Reviewing a minibinder against a Terrabacteria transcriptional regulator

This site asks a binder to accommodate both kinds of charge within a short stretch of protein. The target, a transcriptional regulator from the Terrabacteria group, presents glutamates on one helix, a short uncharged loop, and then a helix on which proline and alanine precede arginines and a lysine.

Target sequence: MDSIFSLAVHALVYLNHKDCTLSSEALAENICTNPARVRKVMAQLKKAGFVETKEGTAGGYRFCADAKKLSLNQVAQALDIRFVDAAWRSGDTDMDCLVASGMADIMDSIYQKLDEQCRESLRKITIMDIDNMIFQSGKQSRKET

Starting minibinder, 63 residues: DREERYYRRFMRYAGISDRYERLVRRVFRRIYEEEAKDALETEKDLLDFFRWLKKKLERDYIQ

This is the structural model for those sequences.
């Protein structure tokens, strides 16, 4: 799992919850990472239309999507994330042995199907769902003592 | 090489006592590898990273 996915989800949830413009430094402080890393991820989210920027002394990032409709799959797509992928392909397509020449394409198809299953699961989870998990669960936990 | 060059620049920037050198090098290496090396594209990025890391070291590691 790519670490910038968690960073992006954290940033979007926090921006939506605060409902205001936050600097890369403010986001970095809450996420516990450096502002350069935040800016690199936020640029991708801006390109996807999930956040907008404001210039000047009060500048930064603001959430500009619908948290009830923005799925974690859409966030992953904006970051060009593959959840299931192989760095190495076995065999060689130029060989006469059908196992040797055909295996890599079959394994690619298997990996693609598994990655789509991950994406199907993520389509069911929205930014608002994460917000609810954090704030409804937290209230529940504190009350149970 | 790039990591070592940036580490040397960070030490000049931060002004942290040499008695912390081993600690700072370990923390710098870990954080650079995990959270920074692919994000540092401009001089502004590098200086912002240095400023953030110095504050983090002083708050969390150097009392």
């Amino acid at each position: 799992m790519d670490s910038i996915f968690s960073l992006a989800v954290h940033a979007l949830v926090y921006l939506n919850h605060k409902d205001c413009t936050l600097s890369s430094e403010a986001l970095a402080e809450n996420i516990c990472t450096n502002p350069a890393r935040v800016r690199k991820v936020m640029a991708q989210l801006k390109k996807a239309g999930f956040v907008e920027t404001k210039e000047g002394t009060a500048g930064g990032y603001r959430f500009c999507a619908d948290a009830k409709k923005l799925s974690l799959n859409q966030v992953a797509q904006a970051l060009d994330i593959r959840f299931v992928d192989a760095a190495w392909r076995s065999g060689d397509t130029d060989m006469d042995c059908l196992v040797a020449s055909g295996m890599a394409d079959i394994m690619d198809s298997i990996y693609q199907k598994l990655d789509e299953q991950c994406r199907e699961s993520l389509r069911k989870i929205t930014i608002m769902d994460i917000d609810n998990m954090i704030f409804q669960s937290g209230k529940q936990s504190r009350k149970e003592t | 090489d790039r990591e070592e060059r940036y580490y040397r620049r960070f030490m000049r920037y931060a002004g942290i006592s040499d008695r912390y050198e081993r600690l700072v090098r370990r923390v710098f290496r870990r954080i650079y590898e995990e959270e920074a090396k692919d994000a540092l594209e401009t001089e502004k990025d590098l200086l912002d990273f240095f400023r953030w890391l110095k504050k983090k070291l002083e708050r969390d590691y150097i009392q």

The binder meets this site with its second helix, its third helix and the loop between them. All structures and binding effects here are computed rather than measured, and they may be mistaken. Each mutant is made from, and compared with, the best design so far, called the incumbent.

The first substitution evaluated is D45W, and the result is predicted to be a far looser binder than the starting design. Asp45, on the binder's third helix, rests against target Ala36 and forms a salt bridge with target Arg39. The mutant cannot be placed reliably on the target. Tryptophan removes the charge and adds considerable bulk, and either could be responsible.

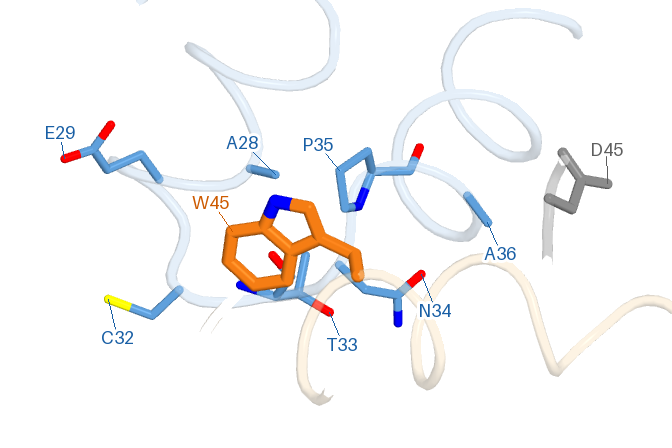
D45W overlaid on the earlier design's pose near target Asn34, Pro35 and Ala36, with the old side chain gray, the new one orange and target residues blue. Only one of the repeated predictions is pictured each time, with dashes for its possible hydrogen bonds; only those that persist from model to model count as bonds in the text.

A39V seems, in the model, to enhance affinity greatly. Ala39, in the binder's loop, lies against target Arg37 and Lys40. Valine keeps those contacts and also reaches target Ala36, while binder Asp48 gains contact with target Pro35. The branched side chain probably fills the space beside the nonpolar stems of the basic residues more completely. This mutant becomes the incumbent.

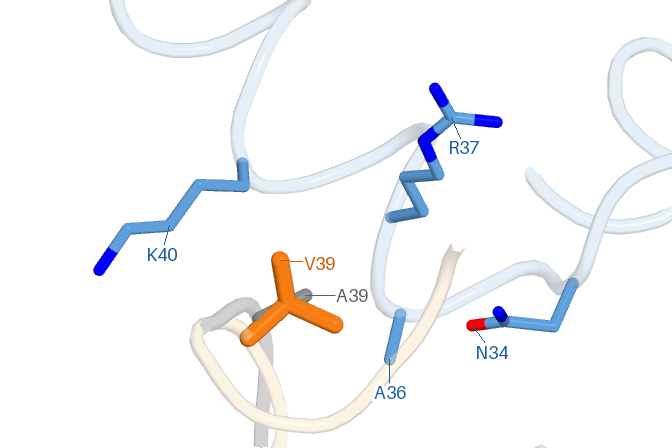
A39V with target Asn34, Ala36, Arg37 and Lys40.

Predicted affinity after D45W, now tried alongside Val39, stands far below that of the incumbent. The carboxylate that pairs with target Arg39 is again removed, and again no dependable binding arrangement emerges. Better packing in the loop apparently cannot compensate.

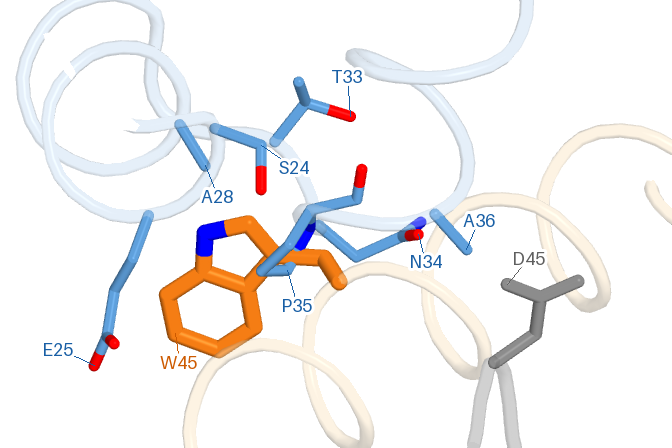
D45W superimposed on the earlier design's pose, near target Glu25, Pro35 and Ala36.

In the computational screen, K44E is predicted to weaken binding sharply. Lys44, on the binder's third helix, sits near the like charge of target Arg39, so reversal looks attractive on paper. Yet Glu44 makes no lasting target contact. With binder Asp45 and Asp48 nearby, and the latter close to target Glu25 in the starting complex, another acid may make this region too negative.

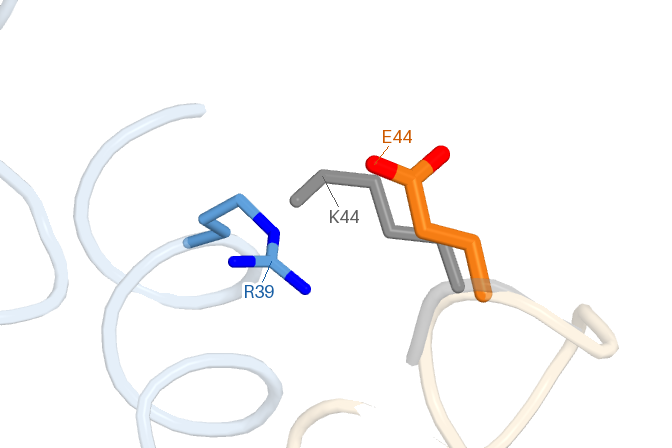
K44E shown with target Arg39.

Carrying I31Y, the binder forms a modelled interaction much weaker than the incumbent's. Neither isoleucine nor tyrosine at this position on its second helix touches the target consistently, so the contacts do not explain the loss. The larger ring might disturb the binder's own packing.

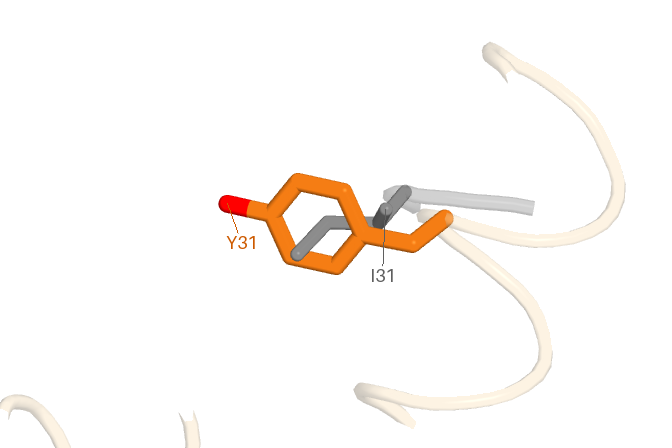
I31Y, with no target residue near enough to draw.

For predicted binding, E35V is very harmful. Glu35, on the binder's second helix, hydrogen bonds to target Thr33, makes a backbone hydrogen bond with target Asn34, and lies along target Arg37 in a salt bridge. Valine has neither the reach nor the polar group of glutamate, which plausibly explains why the mutant finds no well-defined position on the target.

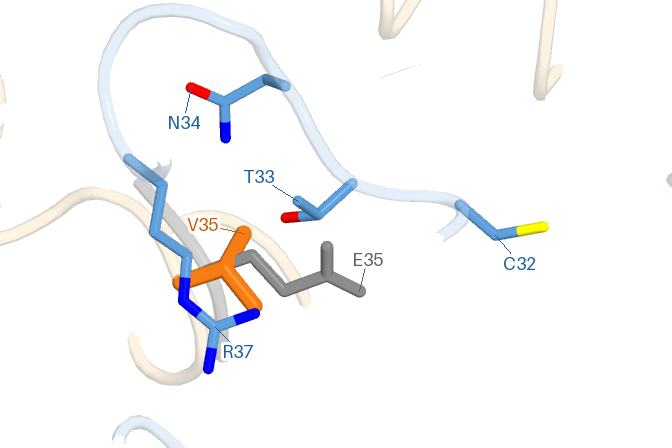
E35V beside target Cys32, Thr33, Asn34 and Arg37.

Next under evaluation is D48N, which is expected to give a much looser binder than the incumbent. Asp48, on the binder's third helix, touches target Pro35 and pairs with target Arg39. Asparagine is almost the same size but neutral, and the mutant's placement becomes uncertain. The likely requirement here is therefore the negative charge itself.

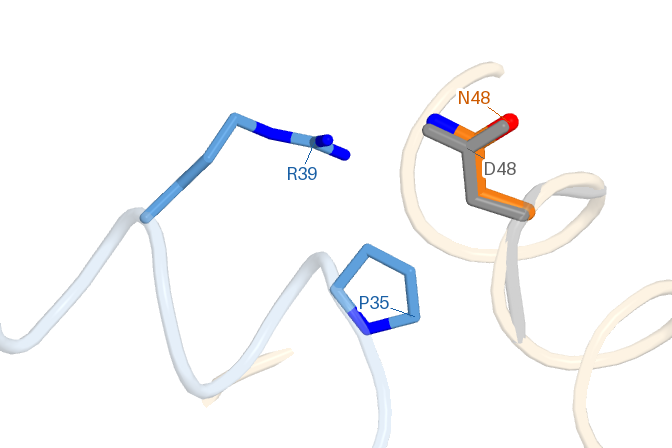
D48N laid over the earlier design's pose, with target Pro35 and Arg39.

A36I appears to diminish computed affinity severely. The binder's own Ala36, on its second helix, only grazes target Asn34. With isoleucine there is no trustworthy model of the complex. A larger side chain may crowd the close approach that neighbouring binder Glu35 needs.

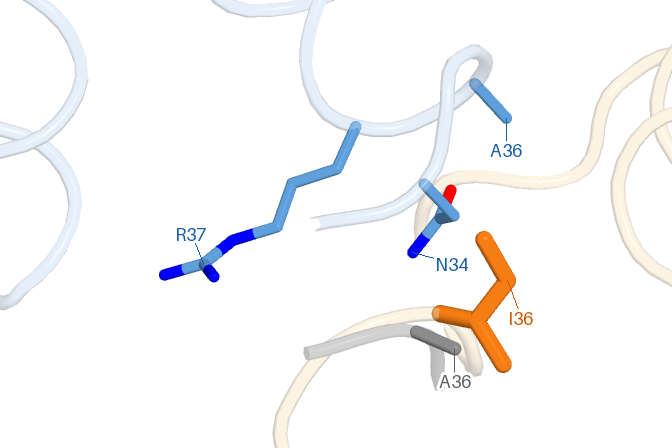
Binder substitution A36I near target Asn34, Ala36 and Arg37.

Modelled affinity after E35I falls far below the incumbent's. Isoleucine offers more hydrocarbon than valine, but its side chain can neither hydrogen bond to target Thr33 nor pair with the charge of target Arg37. The binding geometry is unresolved, suggesting that nonpolar surface cannot replace those interactions.

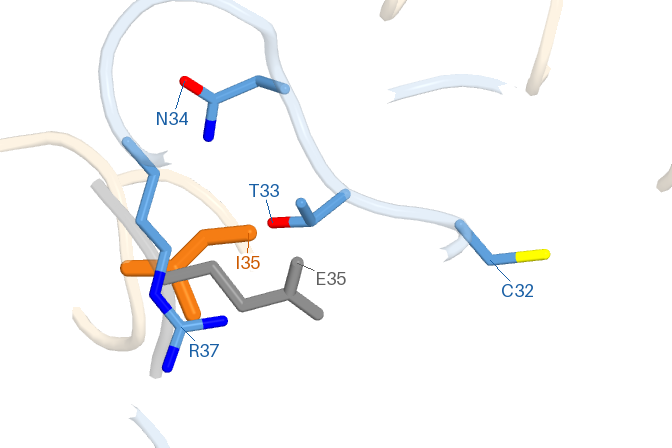
E35I alongside target Cys32, Thr33, Asn34 and Arg37.

The calculations predict that E35H weakens binding greatly. Binder His35 retains the hydrogen bond to target Thr33 and the backbone hydrogen bond with target Asn34, and it also presses against that threonine. What disappears is the packing and salt bridge with target Arg37. Hydrogen bonding alone thus seems insufficient, which points to the arginine contact as a major part of what glutamate supplies.

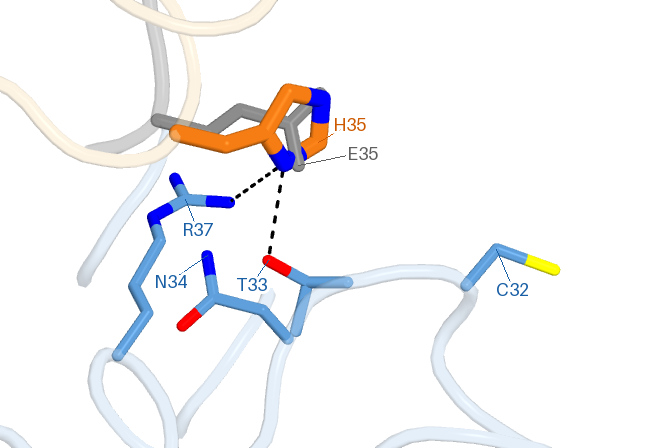
E35H with target Cys32, Thr33, Asn34 and Arg37.

With A36Y, the binder's predicted interaction is far weaker than that of the incumbent. A large aromatic ring replaces the methyl group of a residue that just brushes target Asn34, and no convincing complex results. Taken with the isoleucine mutant, this suggests that there is little room here, however marginal the alanine's contact looks.

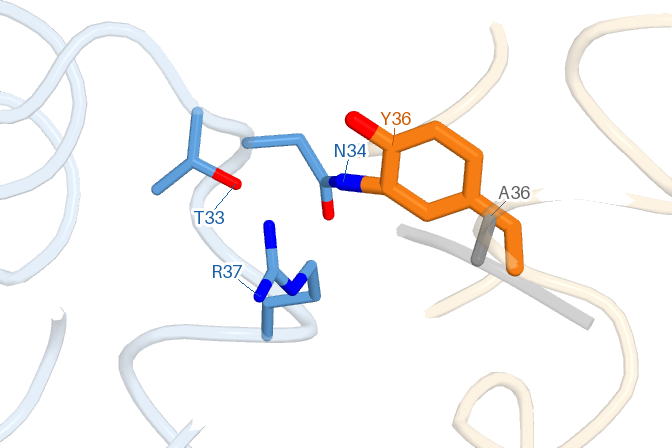
A36Y near target Thr33, Asn34 and Arg37.

For binding as modelled, E35L is highly detrimental. Leucine gives up the polar side-chain contacts with target Thr33 and Arg37, and the mutant has no settled orientation. Because leucine suits helices well, poor helix formation is an unlikely common cause of the losses at this position. The missing carboxylate fits them all.

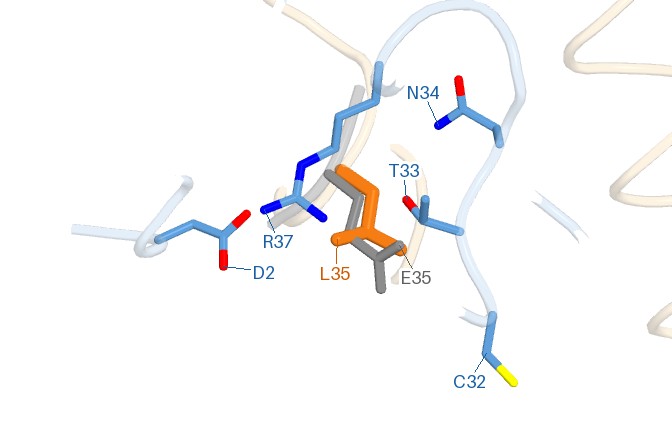
E35L with target Asp2, Cys32, Thr33, Asn34 and Arg37.

The substitution now evaluated is W52F, and it yields a binder predicted to be tighter than the incumbent. Trp52, on the binder's third helix, hydrogen bonds to the backbone of target Thr33 and covers target Thr33, Asn34 and Pro35. Phenylalanine loses that hydrogen bond and the proline contact, lying instead across target Cys32, Thr33 and Asn34. Binder Lys44 also gains a salt bridge with target Glu25. The smaller ring may let the helix settle more favorably against the target. This mutant, with Val39 retained, becomes the incumbent.

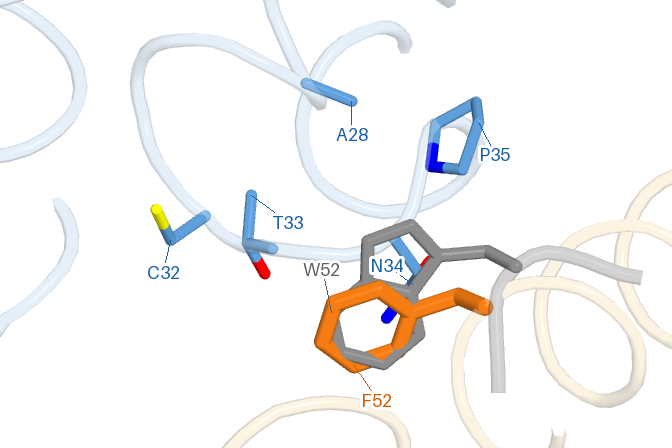
W52F beside target Ala28, Cys32, Thr33, Asn34 and Pro35.

D45L seems to reduce predicted affinity drastically. Leucine could in principle lie against target Ala36 as the aspartate does, but it cannot pair with target Arg39, and the mutant cannot be positioned with confidence. Since leucine is smaller than tryptophan and also fares badly, lost charge is the simplest shared explanation, although crowding remains possible.

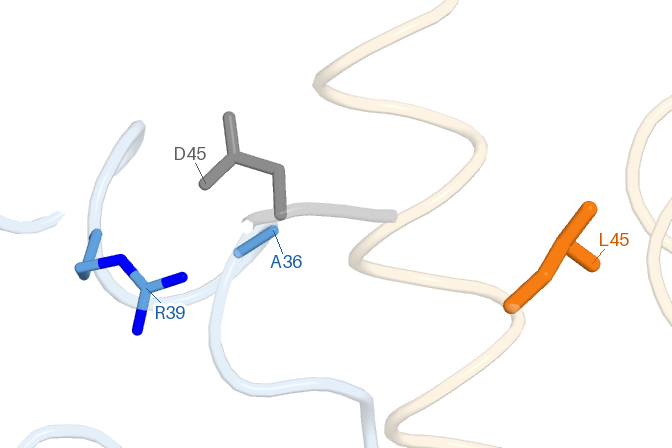
D45L overlaid on the earlier design's pose, with target Ala36 and Arg39.

Expected affinity after K55T stands about level with that of the incumbent. Lys55, on the binder's third helix, has only glancing contact with target Glu29, and threonine makes no persistent contact. The opposite charges probably contribute little at this edge of the interface. The incumbent stays, keeping Lys55.

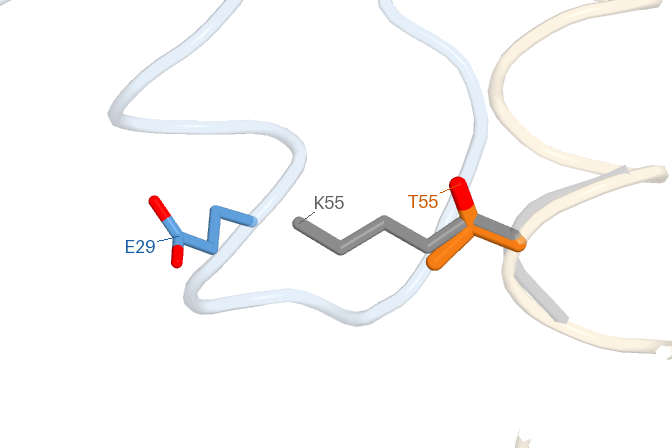
K55T shown with target Glu29.

In the screen, F52N is predicted to weaken binding greatly. Asparagine removes the ring that covers target Cys32, Thr33 and Asn34, leaving no reliable bound arrangement. Although this target loop is fairly polar, it appears to reward a broad packing surface more than a small hydrogen-bonding group.

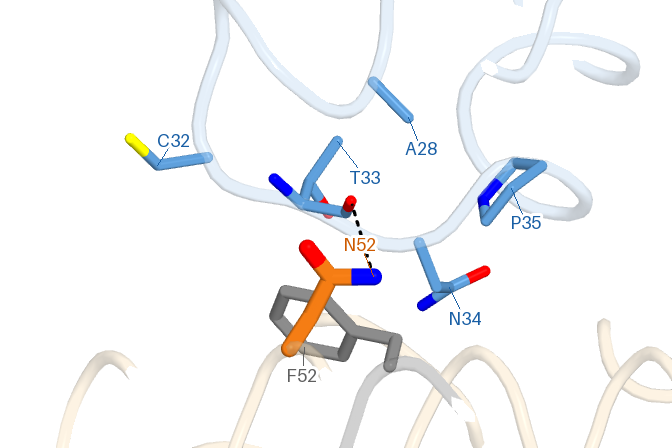
F52N with target Ala28, Cys32, Thr33, Asn34 and Pro35.

The best design overall is A39V+W52F, which is predicted to bind far better than the starting design and has a confidently modelled interface.

Final sequence: DREERYYRRFMRYAGISDRYERLVRRVFRRIYEEEAKDVLETEKDLLDFFRFLKKKLERDYIQ

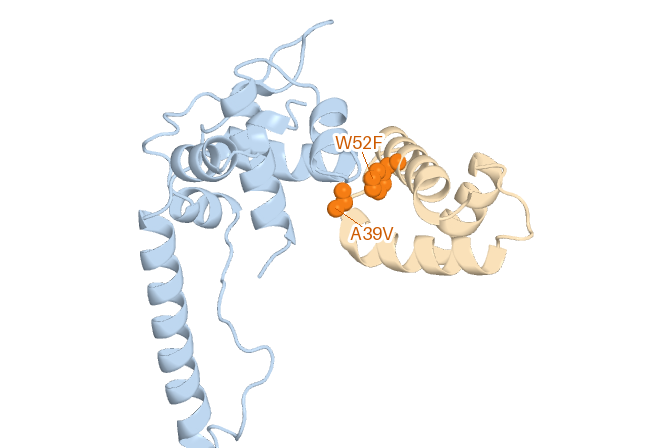
The whole final complex, with the target pale blue, the binder pale orange and the side chains changed by A39V+W52F as orange spheres.

The predictions favor a binder that meets this target's arginines with carboxylates. Binder Glu35 pairs with target Arg37 while hydrogen bonding to the target loop, and binder Asp45 and Asp48 pair with target Arg39. Around these, the models prefer well-fitted nonpolar side chains: valine at binder position 39, against target Ala36, Arg37 and Lys40, and phenylalanine at binder position 52, across the target loop. They also favor keeping binder Lys44, which reaches target Glu25 in the final design despite lying near target Arg39. Binder Glu41 pairs with target Lys40 and binder Phe49 rests on target Asn34, but neither is tested by substitution.

The changes to avoid, by the same predictions, are neutral replacements for the acids at binder positions 35, 45 and 48, bulk at 36, charge reversal at 44 and a small polar residue at 52. Tyrosine at binder position 31 is also disfavored despite making no steady target contact, whereas position 55 tolerates threonine without gaining from it.